Client: The target is a carboxypeptidase-like regulatory domain-containing protein from Chitinophagaceae, possibly just one domain of it: MQNKQLLFVLLILFFSSRGIAQADSRTLTGIVTTEHGTPIEGVSVQIKGKRYFSGSQADGIYYIPVKESDSVLVFRYAGYNTQEVKITGEREYNISLRKKTPQFASSFR

The starting binder is a nanobody: DVQLQASGGGSVQAGGSLRLSCVASQNIFKFPVMGWYRQVPGSQRERVALIAGDLTRYAGSVEGRFTISRDNAKNSIYLQMNNLKPEDSAVYYCRANNSGSYWGQGTQVTVSS

Which site are we discussing?

Consultant: A stretch of the target's strands, including Ile31, Thr33, Ile61, Ile95 and Ser96, and loops bearing Glu35, Gly37, Asp59, Glu90, Glu92, Asn94 and Arg98. All structures and binding outcomes here are computed, and none is measured. Numbering runs sequentially along each chain, without an antibody scheme. The starting nanobody, our current lead, cannot be placed on the target with confidence.

Client: In the first round, is p.Leu55Ile a gain or a loss for binding?

Consultant: A predicted loss. This CDR2 substitution moves the side chain's branch closer to the backbone. Neither version docks reliably, so contacts cannot explain the result.

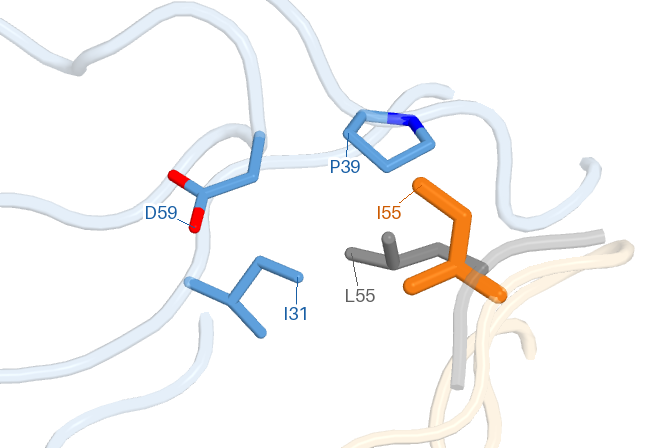
Binder p.Leu55Ile with target Ile31, Pro39 and Asp59; in all close-ups the old side chain is gray, the new one orange and target residues blue. These views use one predicted model apiece and draw its polar contacts as dashes; the description keeps to bonds found in a majority of the models.

Client: What happens when the binder carries p.Pro32His, p.Arg57Asn and p.Arg95Lys?

Consultant: Predicted binding deteriorates. All three CDRs change together and the placement stays uncertain, so no single substitution takes the blame.

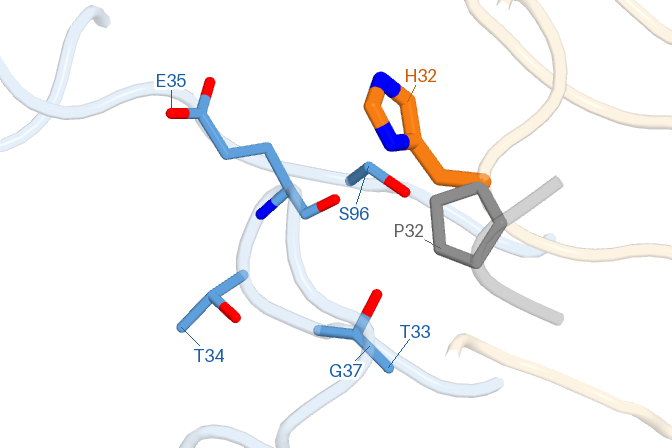
Binder p.Pro32His with target Thr33, Glu35 and Ser96.

Client: Should p.Arg95His bind worse than the current lead?

Consultant: Yes, it is predicted to. A long, positive CDR3 side chain becomes a shorter, mostly neutral ring, and no dependable complex emerges.

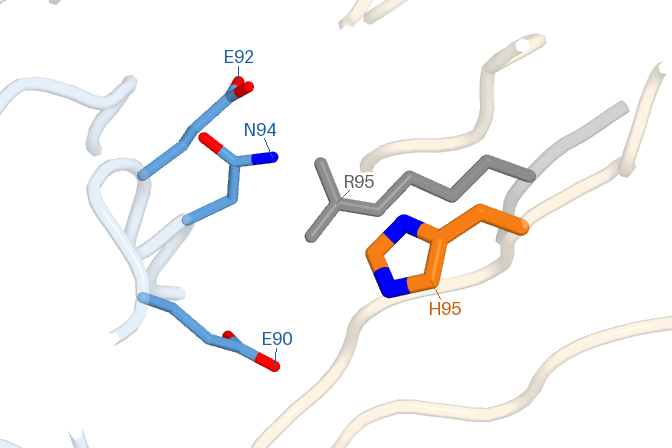
Binder p.Arg95His with target Glu90, Glu92 and Asn94.

Client: True or false: p.Ser101Ile makes it a weaker binder.

Consultant: True, by prediction. It replaces a small hydroxyl side chain in CDR3 with hydrophobic bulk, but there is no trustworthy interface to inspect.

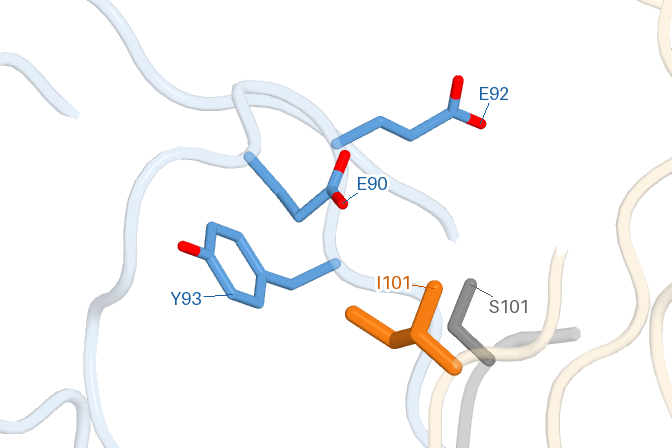
Binder p.Ser101Ile with target Glu90, Glu92 and Tyr93.

Client: Good or bad for binding: p.Pro32His by itself?

Consultant: Bad, as modelled. Removing proline may loosen CDR1, though with the docking unresolved, that is only an inference.

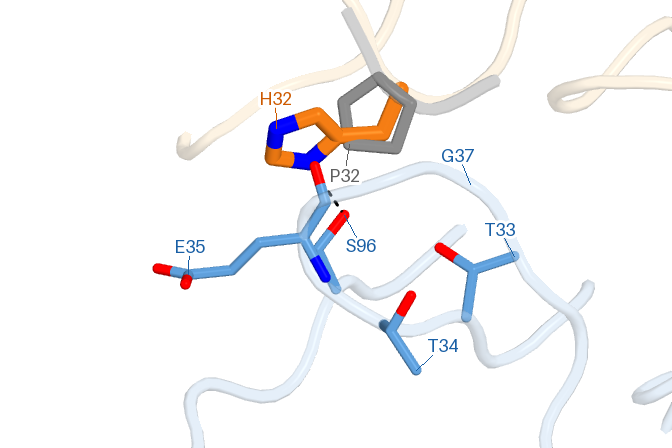
Binder p.Pro32His with target Thr34, Glu35 and Gly37.

Client: Are p.Val33Leu, p.Arg57Tyr and p.Arg95Ala together a good idea or a bad one?

Consultant: A bad idea; predicted binding drops. CDR1 gets a larger hydrophobic residue, while CDR2 and CDR3 each lose a positive charge. No clear binding mode appears.

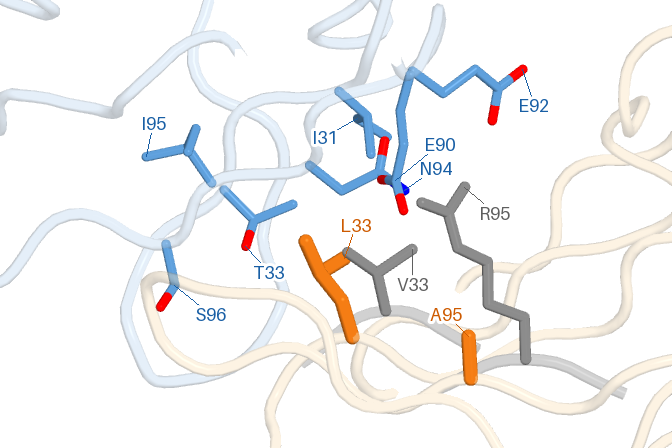
Binder p.Val33Leu and p.Arg95Ala with target Ile31, Thr33, Glu90 and Glu92.

Client: Gain or loss with p.Gly53Pro, p.Arg57Lys and p.Arg95Lys?

Consultant: A computed loss. The lysines preserve charge in CDR2 and CDR3, and proline restricts the CDR2 backbone. The model offers no reliable contacts to say which matters.

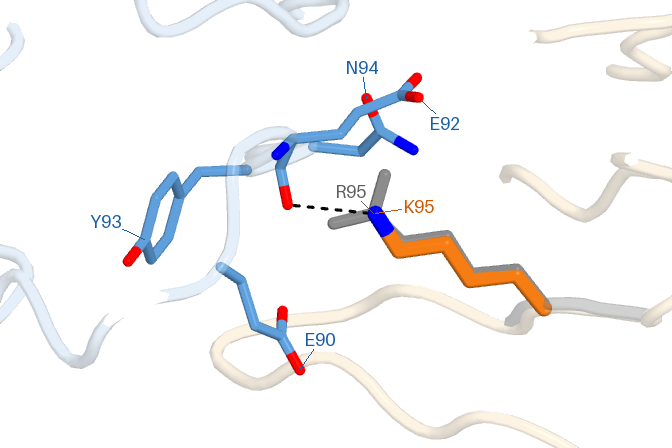
Binder p.Arg95Lys with target Glu90, Glu92 and Asn94, the old binder laid onto the new pose.

Client: What does p.Ser101Arg do to binding?

Consultant: It probably deteriorates, the prediction says. At this CDR3 position a positive charge, like isoleucine earlier, leaves the nanobody's placement in doubt.

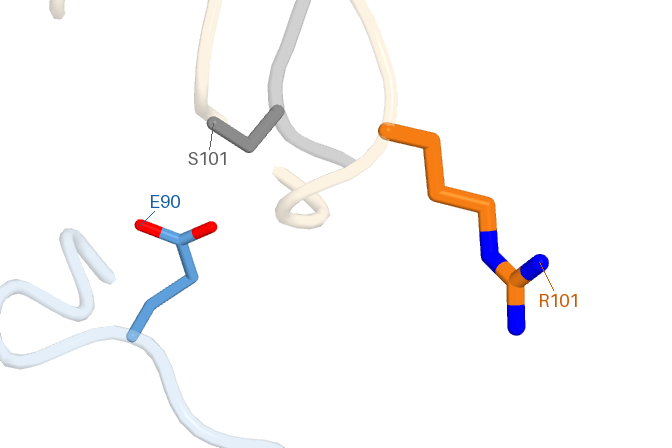
Binder p.Ser101Arg with target Glu90.

Client: Should a variant with p.Leu50Tyr, p.Gly53Asp and p.Arg57Tyr bind worse than the current lead?

Consultant: Yes, worse is expected. CDR2 becomes more aromatic and more negative, and the complex remains too uncertain to interpret.

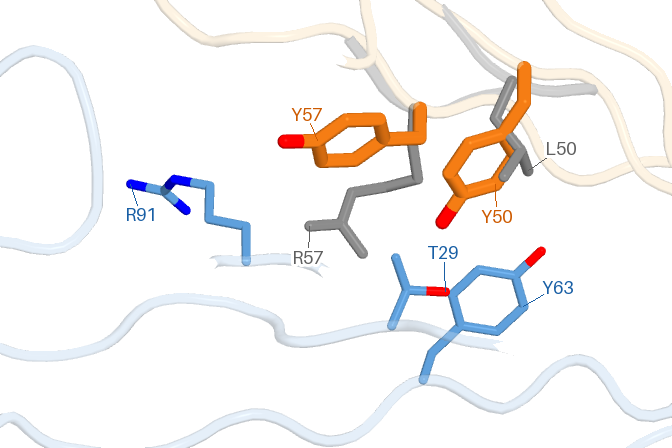
Binder p.Leu50Tyr and p.Arg57Tyr with target Thr29, Tyr63 and Arg91, the old binder laid onto the new pose.

Client: True or false: p.Leu50Phe with p.Arg95His weakens binding.

Consultant: True in the model. Adding a CDR2 aromatic ring does not rescue the CDR3 histidine, and the docking is still unsettled.

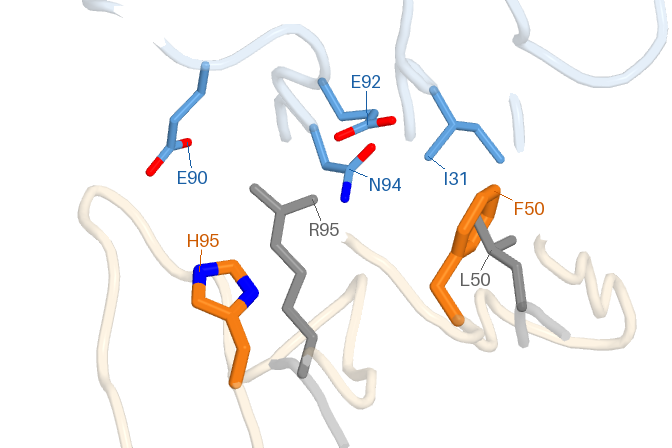
Binder p.Leu50Phe and p.Arg95His with target Ile31, Glu90 and Glu92.

Client: Good or bad: p.Arg57Phe with p.Asn97Trp?

Consultant: Predicted to be bad. Large aromatics replace polar residues in CDR2 and CDR3 without yielding a credible interface.

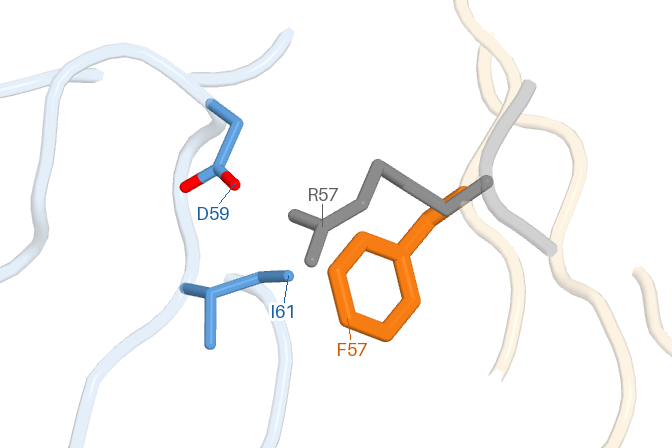
Binder p.Arg57Phe with target Asp59 and Ile61.

Client: Is p.Gly53Tyr with p.Ser101Gln a good idea?

Consultant: No, computed binding falls. Small residues in CDR2 and CDR3 both grow, and again no firm placement explains why. The starting sequence remains the current lead.

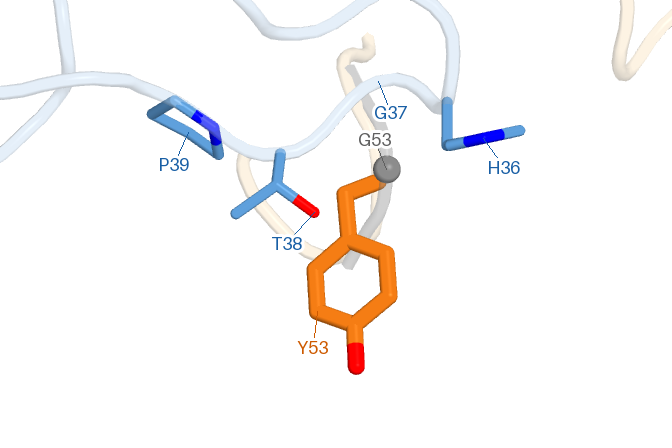
Binder p.Gly53Tyr with target His36, Gly37 and Pro39.

Client: Are p.Phe29Ser, p.Gly53Ser and p.Ser99Tyr together a gain or a loss?

Consultant: A predicted gain, and this becomes the current lead. The nanobody now has a defined position on the target. In CDR3, Tyr99 hydrogen-bonds to target Glu35 and rests against target Ser96 and Arg98; tyrosine offers both a broad ring and a polar tip. In CDR2, Ser53 lies against target Gly37, where a small side chain can approach the backbone closely. Ser29 in CDR1 makes no lasting contact. The three arrive together, so none earns the credit alone.

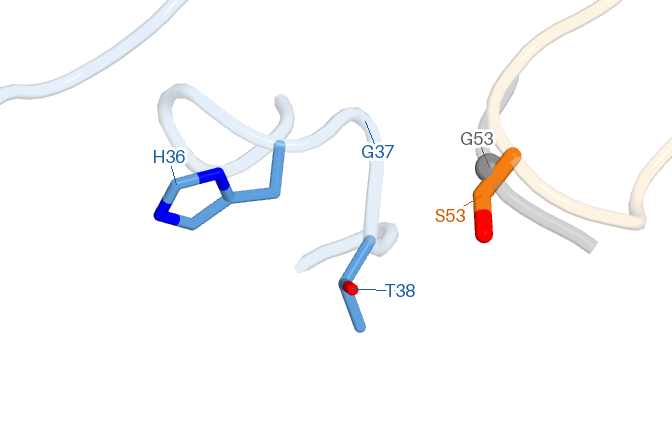
Binder p.Gly53Ser with target His36, Gly37 and Thr38.

Client: What happens with p.Ala52Val, p.Arg57Thr and p.Tyr99Gly?

Consultant: Predicted binding deteriorates sharply, and the defined placement is lost. In the current lead, CDR2's Ala52 just grazes target Ile31, Thr33 and Gly37, and Arg57 forms a salt bridge with target Asp59. Valine might crowd that spot, threonine cannot supply the charge, and glycine strips away the ring and hydroxyl of binder Tyr99. Any of these could contribute.

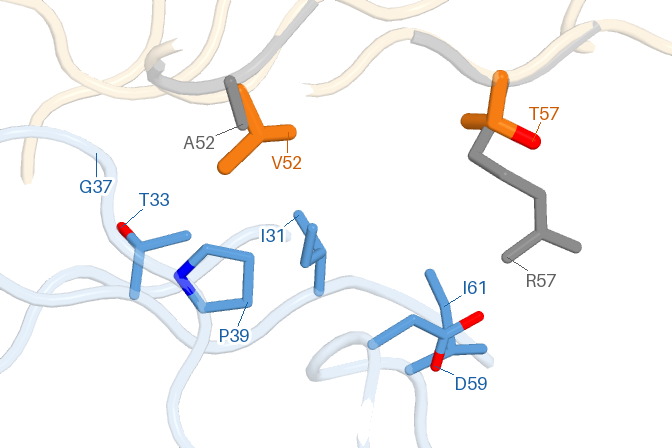
Binder p.Ala52Val and p.Arg57Thr with target Ile31, Thr33 and Asp59, the variant laid onto the earlier design's pose.

Client: Should p.Val33Ile bind worse than the current lead?

Consultant: No, it is predicted to bind far better, and it is carried forward. Val33 in CDR1 sits against target Ile31, Thr33 and Asn94. Isoleucine keeps those neighbors and also reaches target Ile95. Elsewhere, binder Pro32 now meets target Ser96, and binder Asn98 gains hydrogen bonding to that serine, including a backbone-to-backbone link. The extra methyl group plausibly fills a gap over the target's strands and helps seat the neighboring loops. Leucine here came earlier with other substitutions, so it offers no clean comparison.

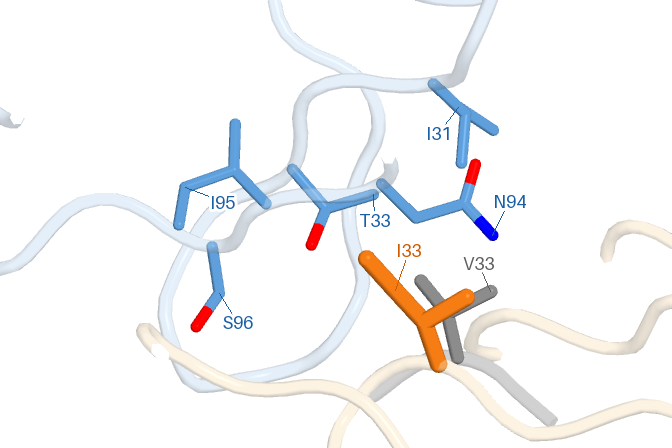
Binder p.Val33Ile with target Ile31, Thr33, Asn94 and Ile95.

Client: True or false: p.Arg57Asn makes the binder weaker.

Consultant: True, much weaker by prediction. Arg57 in CDR2 pairs with target Asp59, and with asparagine the whole complex becomes uncertain. This round isolates the position, suggesting that arginine's reach, charge or both matter. Every other replacement here, even lysine, also belongs to a losing variant, though never as the only substitution.

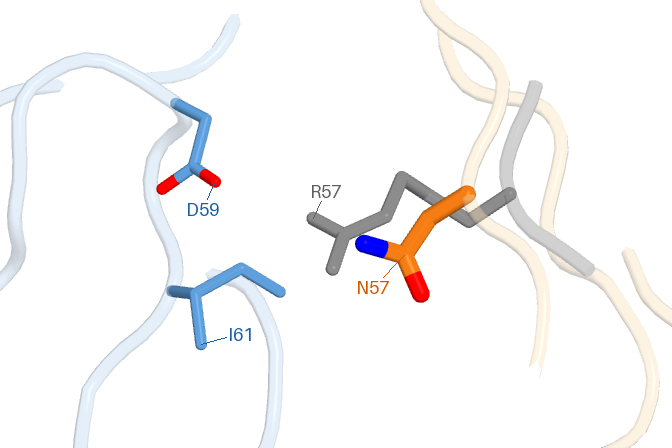
Binder p.Arg57Asn with target Asp59 and Ile61.

Client: Good or bad for binding: p.Pro32Gly?

Consultant: Very bad, as computed. Pro32 in CDR1 nestles against target Glu35 and Ser96, whereas glycine only brushes them and target Thr34, His36 and Gly37. In CDR3, binder Asn97 loses its hydrogen bond to target Asn94, and binder Asn98 loses part of its bonding to target Ser96. Proline probably supplies both a snug surface and a rigid loop, which would also fit the earlier result with histidine.

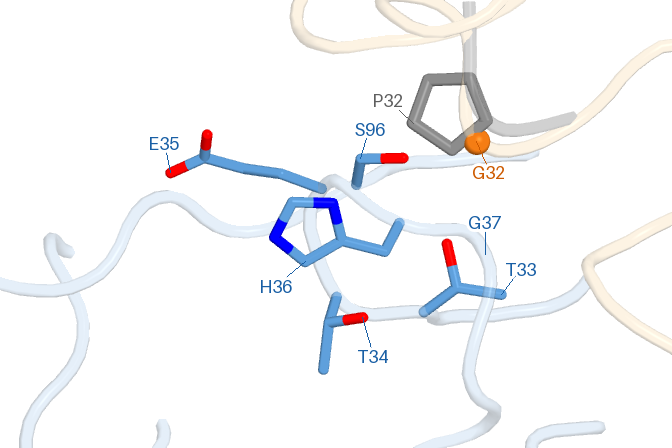
Binder p.Pro32Gly with target Glu35, His36, Gly37 and Ser96.

Client: Good idea or bad idea: p.Leu55Arg, p.Arg95Gly and p.Asn98Lys?

Consultant: A bad idea; modelled binding drops steeply. In CDR2, Leu55 only skims target Ile31, Pro39 and Asp59, while arginine leans on Pro39, and binder Ala52 settles against target Gly37. CDR3 gives up more. Arg95 has a salt bridge to target Glu90 and a hydrogen bond to the backbone of target Glu92, and glycine keeps neither. Lys98 retains the backbone-to-backbone link with target Ser96 but lacks asparagine's additional bond. Hydrogen bonds also vanish from binder Tyr37 to target Glu92 and from binder Trp103 to target Glu90. This thinner polar network may explain the drop, but no one substitution is isolated.

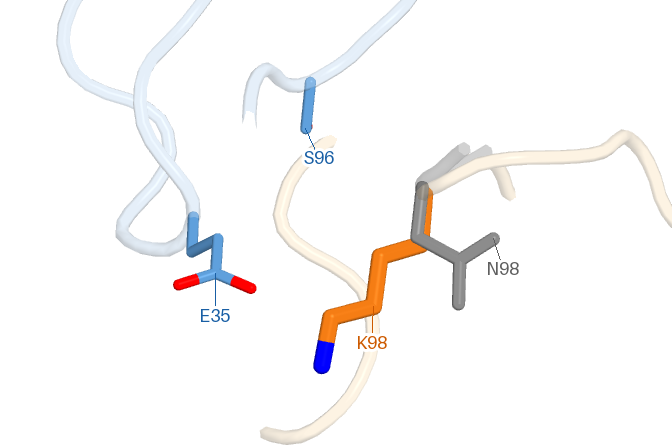
Binder p.Asn98Lys with target Glu35 and Ser96.

Client: Is p.Arg95Asn with p.Asn97Thr a gain or a loss?

Consultant: A predicted gain, and both CDR3 substitutions are kept. Asn95 has no stable target contact, giving up arginine's bonds to target Glu90 and Glu92. Thr97 still lies against target Asn94, but without asparagine's hydrogen bond, and binder Trp103 loses its bond to target Glu90. However, framework Arg45 now forms a salt bridge with that glutamate. One arginine seems to take over from another, so losing Arg95 need not by itself explain the previous round. The contacts do not fully account for the gain, and the two substitutions cannot be separated.

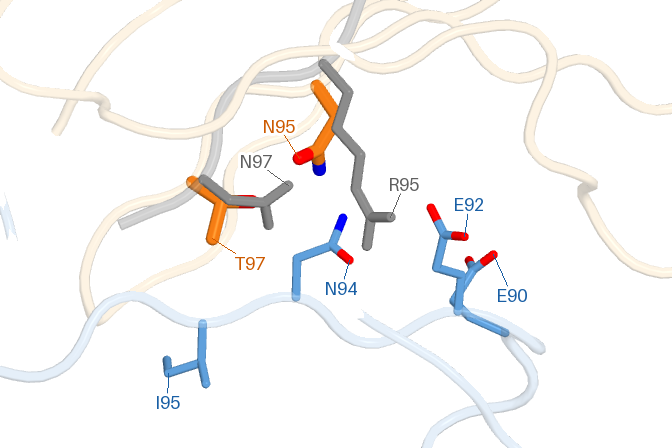
Binder p.Asn97Thr and p.Arg95Asn with target Glu90, Glu92 and Asn94.

Client: Which design is best overall?

Consultant: That one, with a confidently modelled interface and far better predicted binding than the start. It carries p.Phe29Ser, p.Val33Ile, p.Gly53Ser, p.Arg95Asn, p.Asn97Thr and p.Ser99Tyr: DVQLQASGGGSVQAGGSLRLSCVASQNISKFPIMGWYRQVPGSQRERVALIASDLTRYAGSVEGRFTISRDNAKNSIYLQMNNLKPEDSAVYYCNATNYGSYWGQGTQVTVSS

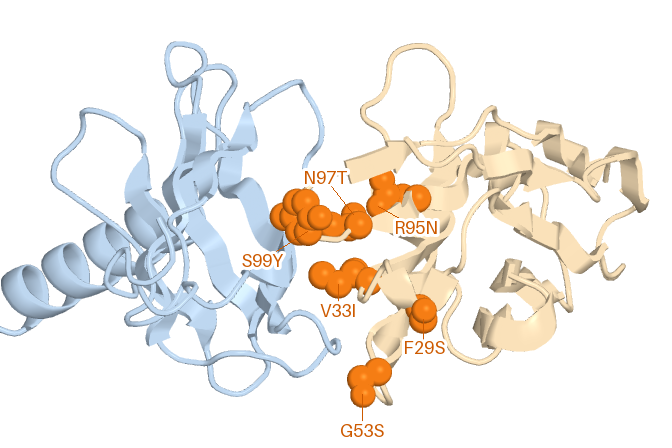
The whole final complex, with the target pale blue, the binder pale orange and side chains that differ from the start as orange spheres.

Client: So what does this target want from a binder?

Consultant: The predictions favor a closely fitted hydrophobic center. Binder Ile33 covers target Ile31, Thr33, Asn94 and Ile95, with binder Leu50 also against Ile31 and a rigid Pro32 against target Glu35 and Ser96. A small Ser53 fits at target Gly37.

They favor arginine at binder position 57, although in the final model it rests against target Ile61 rather than bridging to Asp59. In CDR3, Thr97 meets target Asn94, Asn98 hydrogen-bonds to target Ser96, and the aromatic Tyr99 lies against target Arg98, now with a backbone hydrogen bond to target Gln83.

The target's acidic loop suits positive and polar framework residues. Binder Arg45 and Arg47 pair with target Glu90 and Glu92 respectively, binder Tyr37 hydrogen-bonds to target Glu92 and Asn94, and binder Gln44 bonds to the backbone of target Gly89. These positions are never varied, so their support comes from the modelled contacts alone.

The predictions argue most clearly against replacing binder Pro32 with glycine or histidine and against shortening Arg57 to asparagine. They give no support to adding bulk wholesale, and a charge at binder position 95 appears dispensable when Arg45 serves target Glu90.